Tuning a helical minibinder against an insect acylphosphatase-like domain

The target is an acylphosphatase-like domain-containing protein from Neoptera, a group of winged insects. The site combines its N-terminal loop with a strand and loops near its C-terminus, plus an arginine on a helix.

Target sequence: MGVRELQLTSPLVSVEFEVFGYFEGAYFKRYCKEECNKLGVGGWVKTSARGTIIGKLEGPRTRVDQMISWLSYCGSPGSQIDQCRLYNHEYLRRPEFRSFSIRF

The starting binder has 92 residues and meets the target with two helices: SRELEELERRLEKIFKKVEKYDKIADKLIRLYNKLSRRAREHGSEEDRERAEIVERLIERAFDIMWEYEELYNEILKEYKELKRREEEEEEQ

The two are predicted to dock like this:
């Protein structure tokens, strides 16, 4: 039997995304990384060959949902978001990423 | 003391409930991930609907675990306070 406090359990999720729009000069990936760091969301982001923004989010469900809202409706100053597509939504038992990174 | 022993029994019972629902959540997560993958790969509306149902069960299991974890922590507070008082009384 333990004599210390239990951590309050929260579900962990991961989801992949692709954001369509116009991002030239808007530093979208940098702002995305900063927002993820603020929320404690791990994963990665990069610019795809076709010019979309793709990546993966991992973290507590509520924090990942906040990032999805940012990717869908807010974005960086000067960016134009046409659509955010999500795929491969899964629940996790433990995190894969310790931080959020920009990939090339 | 008898009072401390009773609190210990309650803590153990609640912890076993947390463990039970953790195992249930684990099974539901495996099922959800499987159904979601199948729905995507085969375009199955049925598997997508089943995955949505399972997801609600996952949420419920976590809510239940969270409630038991809070209760455990409240009783643990009471246990620690009583233990402190009994140790003070033994010193007097």
């Amino acid at each position: 039997m333990g004599v210390r406090e239990l951590q309050l359990t929260s579900p962990l999720v991961s989801v992949e995304f692709e954001v369509f729009g116009y991002f030239e000069g808007a530093y979208f990936k940098r702002y995305c990384k900063e927002e993820c760091n603020k929320l404690g969301v791990g994963g990665w982001v990069k610019t795809s060959a076709r010019g979309t923004i793709i990546g993966k989010l991992e973290g507590p469900r509520t924090r990942v949902d906040q990032m999805i809202s940012w990717l869908s409706y807010c974005g960086s100053p000067g960016s134009q978001i046409d659509q955010c597509r999500l795929y491969n939504h899964e629940y996790l038992r433990r995190p894969e990423f310790r931080s959020f990174s920009i990939r090339f | 003391s008898r009072e401390l022993e009773e609190l210990e029994r309650r803590l153990e019972k609640i912890f076993k409930k947390v463990e039970k629902y953790d195992k249930i959540a684990d099974k539901l997560i495996r099922l959800y991930n499987k159904l979601s993958r199948r729905a995507r790969e085969h375009g199955s509306e049925e598997d997508r609907e089943r995955a949505e149902i399972v997801e609600r069960l996952i949420e419920r299991a976590f809510d239940i675990m969270w409630e038991y974890e809070e209760l455990y922590n409240e009783i643990l507070k009471e246990y620690k306070e009583l233990k402190r008082r009994e140790e003070e009384e033994e010193e007097q």

Nothing here is measured experimentally; structures and binding effects alike are computed predictions. Each design is compared with the incumbent, the best so far, and mutations made together share their result.

The first design carries E55D and F62Y, both on helix 2. Binder E55 hydrogen-bonds to target Y91, while F62 lies across target T9, S10 and P11. The interaction is predicted to gain strength over the starting binder, so both mutations stay. D55 keeps the Y91 bond and adds a salt bridge to target R61, and Y62 settles on P11. The shorter acid may be well placed to serve two partners at once.

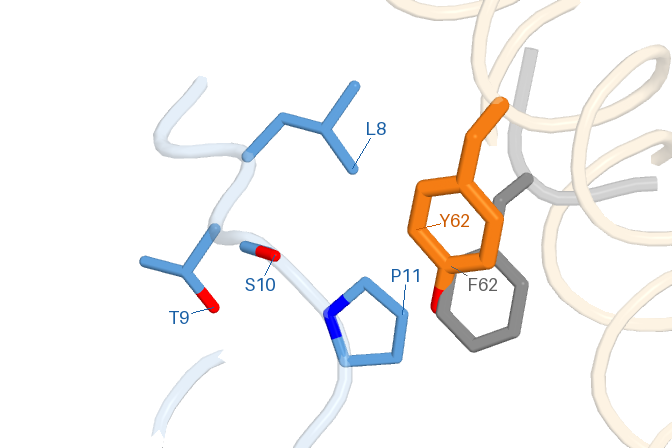
F62Y beside target L8, T9, S10 and P11, with the old side chain gray, the new one orange and target residues blue. In every panel, a dashed line is a polar contact in that particular model; some don't hold up in repeat predictions, and the text doesn't count them.

Next come I58N and L76F on helix 2. I58 rests against target Y91, and L76 only grazes target V3 and E5. The modelled interface binds far worse, and the incumbent stands. F76 makes fuller contact with target V3, R4 and E5, but N58 all but lets go of Y91. A polar amide is probably a poor substitute for a hydrophobic side chain against that ring.

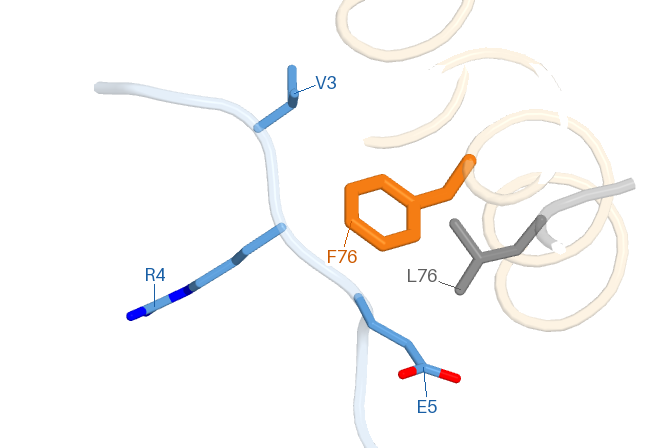
L76F with target V3, R4 and E5.

E59L and E69K also sit on helix 2. E59 forms a salt bridge with target R61, and E69 touches target L6 and L8, bonding to the L8 backbone. With this pair the predicted interaction is reinforced, giving a new incumbent. L59 still leans on R61, which has binder D55 as a charge partner. K69 keeps both leucine contacts and bonds to the L6 backbone. Lysine plausibly suits this loop, offering a hydrocarbon stem to the leucines and a donor to backbone carbonyls.

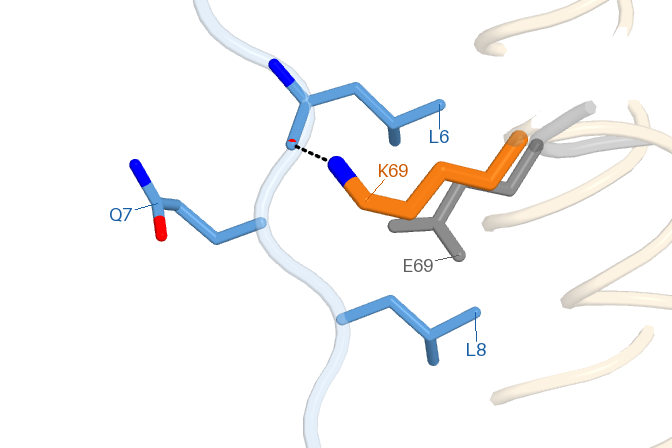
E69K with target L6, Q7 and L8.

L11F on helix 1 and L59F on helix 2 enlarge the side chains touching target V3 and R61, respectively. The computed result is a setback, and neither is kept. Both rings retain those partners, while binder Y62 loses a contact with target L8. The extra bulk may shift the fit, but the contacts offer no clear explanation.

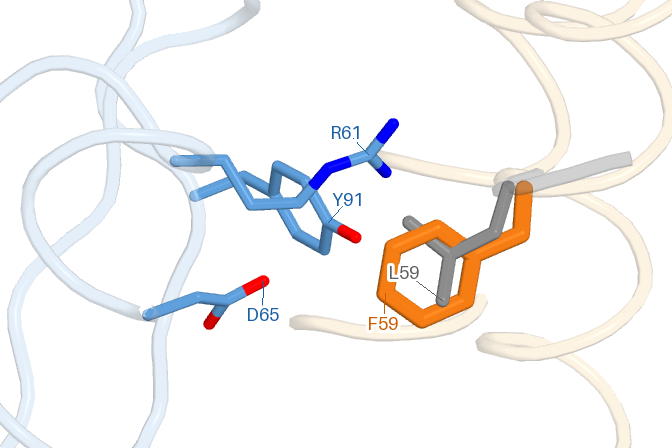
L59F with target R61, D65 and Y91.

On helix 1, the following design makes E12Y and E19R. E12 touches target M1 and pairs with target R4, which E19 just brushes. The complex is predicted to be about as tight as before, so the incumbent remains. Neither new residue holds a steady contact. The R4 salt bridge looks dispensable, although a new one between binder K80 and target E5 could be compensating.

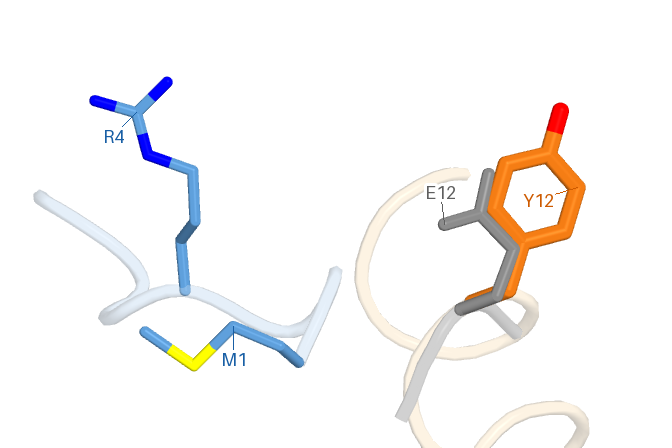
E12Y with target M1 and R4.

I29V and Y32L change two helix 1 residues that flank target Y91; Y32 also lies against target H89 and hydrogen-bonds to it. This variant loses a great deal of predicted strength and is dropped. Both replacements still touch Y91, but leucine has no polar group to offer H89 and no longer contacts it. That loss is a likely contributor.

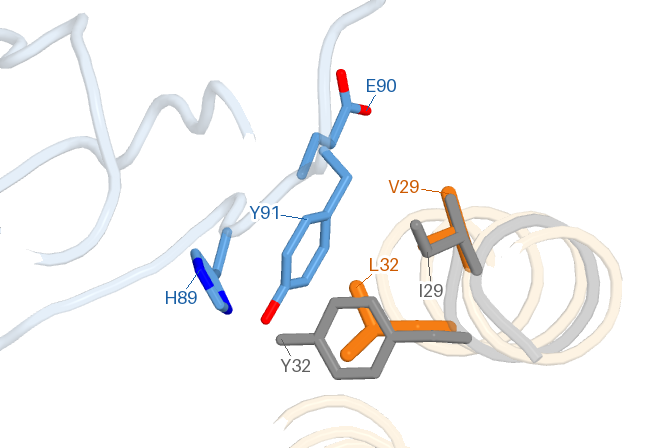
Y32L and I29V with target H89, E90 and Y91.

Y32H changes the same partner of H89 and Y91, together with E70R on helix 2, where the glutamate has no steady contact. The interface is expected to bind better, and both mutations join the incumbent. H32 touches both target rings and hydrogen-bonds to the side chain and backbone of H89, while R70 reaches target L8. Binder S36 and W66 gain bonds to the backbones of target H89 and T9. A compact polar ring may let the helix sit closer.

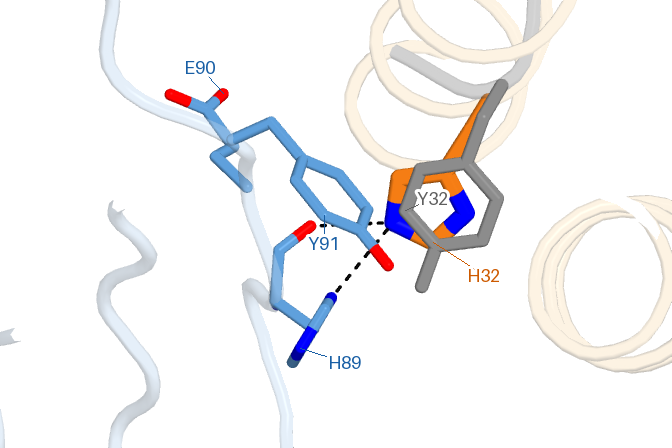
Y32H with target H89, E90 and Y91.

Then come H32R and R37K on helix 1, with Y72F on helix 2. H32 holds target H89 and Y91, R37 pairs with target E90, and Y72 touches target L6 and bonds to the G2 backbone. The modelled interaction is badly undermined, and the incumbent stays. R32 keeps the hydrogen bonds but no longer nestles against H89, K37 leaves E90, and F72 touches V3 and L6 without the G2 bond. Any of these could matter, and lysine evidently need not inherit an arginine's salt bridge.

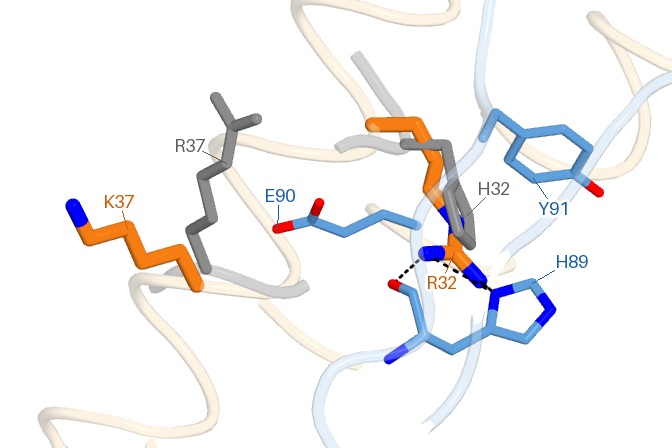
H32R and R37K with target H89, E90 and Y91.

F15L on helix 1 is paired with W66R on helix 2. F15 contacts target L6, while W66 covers target L8, T9 and S10 and bonds to the T9 backbone. In sum, this is a predicted setback and is not carried forward. L15 still meets L6, but R66 only skims L8 and T9. A flexible arginine probably cannot replace the indole's broad face and fixed hydrogen-bond donor.

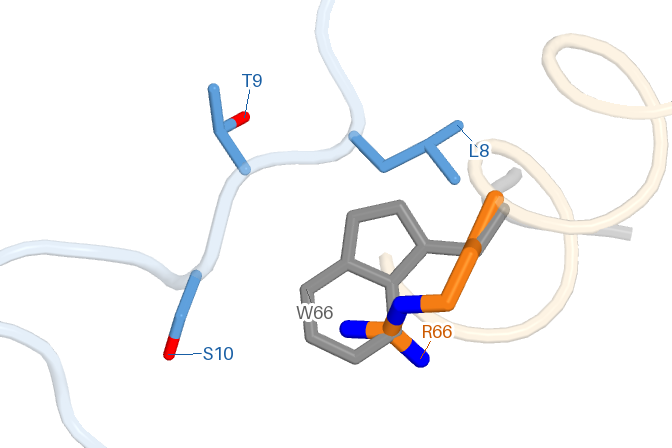
W66R with target L8, T9 and S10.

F15L, at the L6 contact, appears again with N33Y on helix 1. N33 touches target E90 and Y91 and bonds to the Y91 backbone. When these go in, the computed complex is much weaker, so both are discarded. L15 keeps its contact, but Y33 finds no steady partner, and binder H32, S36 and R37 each lose a polar link. Tyrosine may be too large for this close approach to the strand.

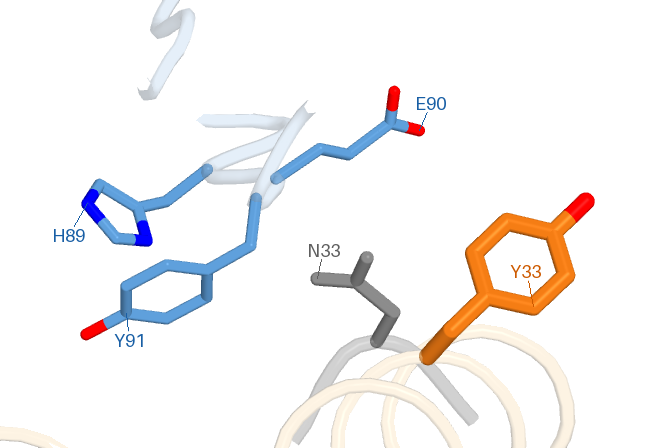
N33Y with target H89, E90 and Y91.

H32Y restores tyrosine beside target H89 and Y91, while Y79W alters a helix 2 residue with no steady contact. The variant roughly keeps the incumbent's predicted strength and does not replace it. Y32 retains the H89 side-chain bond but not the backbone one, and W79 reaches target V3. Either both changes are mild or they offset each other.

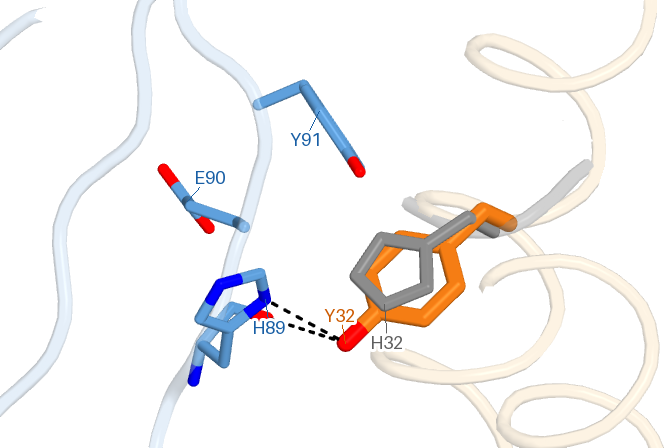
H32Y with target H89, E90 and Y91.

Another design combines E8Q and F15L on helix 1 with Y62N on helix 2, where the old residues touch target M1, L6 and P11, respectively. Its interface is modelled to bind worse, and it is set aside. Q8 leaves M1, L15 stays on L6, and N62 hardly reaches P11. Aromatic rings stack well on proline, so losing one may hurt. However, F15L has featured in three losing designs and could share the blame.

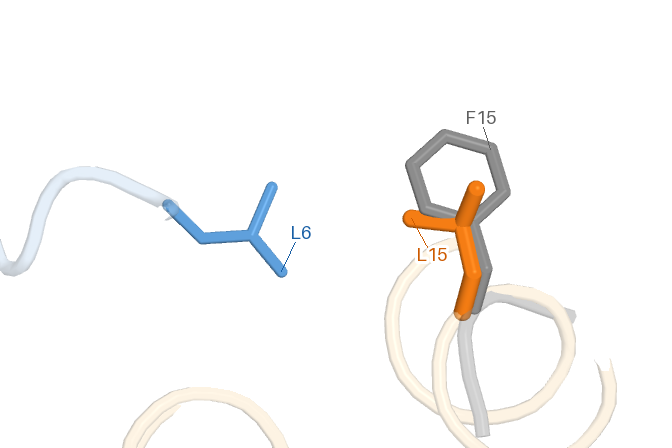
F15L with target L6.

R30Q changes a helix 1 arginine near the like charge of target R93, and I58Y changes the helix 2 contact with target Y91. The predicted interaction is severely undermined, leaving the incumbent in place. Q30 has no steady contact. Y58 touches both P11 and Y91, but binder W66 loses its hold on target T9 and S10. The bigger ring may displace the loop, outweighing any relief of charge repulsion.

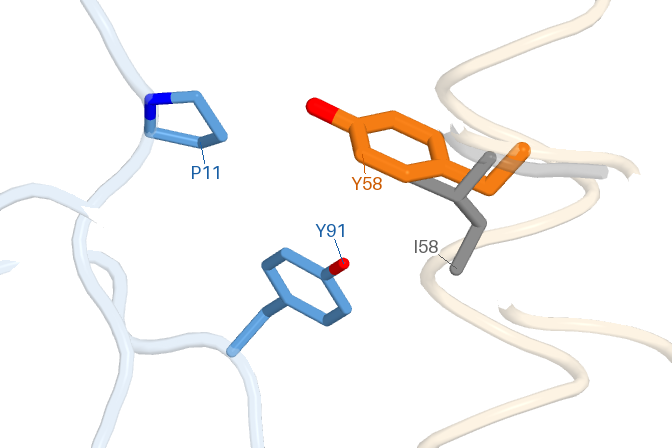
I58Y with target P11 and Y91.

R37Q, Y62Q and N73T span both helices. R37 pairs with target E90, Y62 covers target P11, and N73 touches target E5 and bonds to the L6 backbone. The computed verdict is a major setback, and none is retained. The complex cannot be modelled reliably, so the new contacts are unknown. Disturbing anchors right across the site may simply be too much.

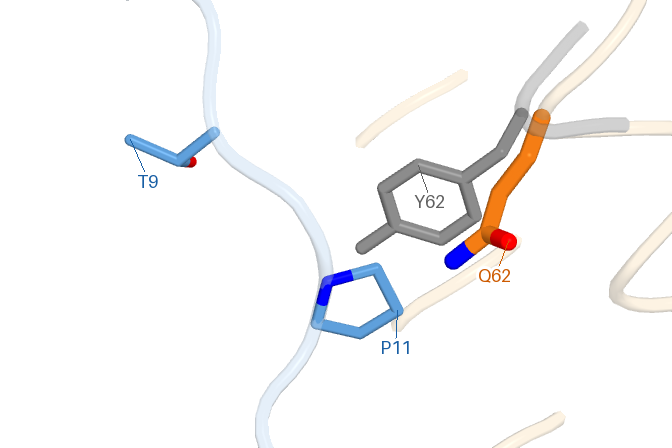
Y62Q with target T9 and P11.

V18A on helix 1 comes with D55G and I58V on helix 2. V18 grazes target L6, D55 links target R61 and Y91, and I58 sits against Y91. With all three, the complex is expected to be much weaker, and the incumbent holds. A18 loses touch and V58 still meets Y91, while G55 forfeits both polar links. Glycine also tends to destabilize helices, which could add to the cost.

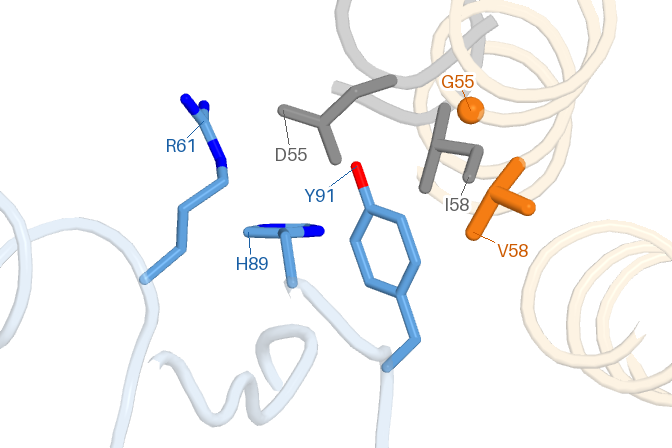
D55G and I58V with target R61, H89 and Y91.

L11M, I29A and R40Y all lie on helix 1. L11 now has no steady contact, I29 touches target Y91, and R40 touches target N88 and pairs with E90. The interaction gains predicted strength, making this the incumbent. M11 stays out of contact, A29 still meets Y91, and Y40 lies against target Y87 and N88. The ring may usefully extend the interface along the strand, and alanine may allow a snugger fit, but their effects cannot be separated.

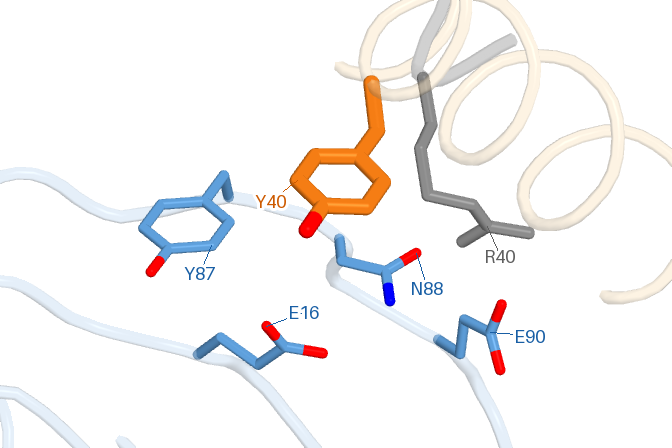
R40Y with target E16, Y87, N88 and E90.

A29I, H32Y and Y62F restore starting residues at positions touching target Y91, H89 and P11. The interface is predicted to bind far worse, and the reversions are rejected. All three keep their partners, although Y32 lacks the H89 backbone bond. That hardly explains so large a drop, since the earlier design with H32Y held level. The rest may involve subtler fit at positions 29 and 62.

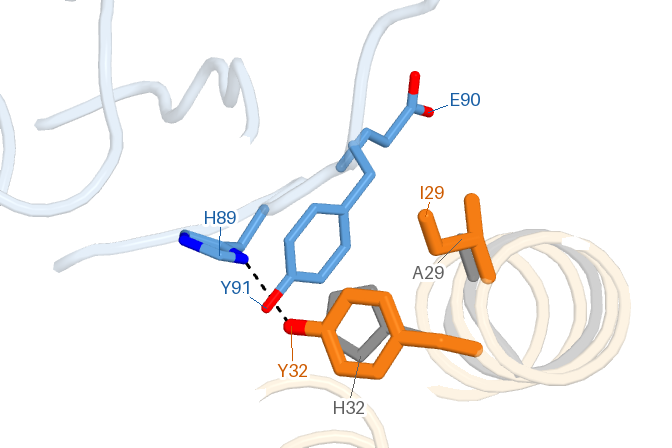
H32Y and A29I with target H89, E90 and Y91.

The best design overall carries L11M, I29A, Y32H, R40Y, E55D, E59L, F62Y, E69K and E70R. It has a confidently modelled interface and is predicted to bind far better than the start.

Final sequence: SRELEELERRMEKIFKKVEKYDKIADKLARLHNKLSRRAYEHGSEEDRERAEIVDRLILRAYDIMWEYKRLYNEILKEYKELKRREEEEEEQ

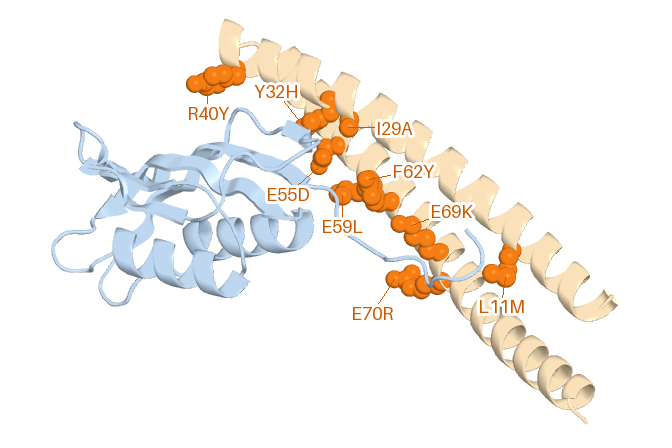
The final complex, with the target pale blue, the binder pale orange and side chains that differ from the start as orange spheres.

The predictions favor a binder that surrounds target Y91 and grips the N-terminal loop, though no mutation is tested alone. Around Y91, they favor a small residue at binder position 29, isoleucine at 58, asparagine at 33 for the backbone, and aspartate at 55 to reach target R61 as well, with leucine at 59 alongside. Along the same stretch, they favor a hydrogen-bonding ring at 32, preferably histidine, for target H89, arginine at 37 for E90, and tyrosine at 40 for Y87 and N88.

On the N-terminal loop, the favored binder residues are Y62 over target P11, F15 and Y72 against L6, long basic side chains at 69 and 70 beside L8, and W66, K69 and N73 bonding to the backbone. A salt bridge to target R4 appears optional. The predictions argue against extra bulk at 33 or 58, a polar residue at 58, glycine at 55, and giving up the rings at 32, 62 or 66.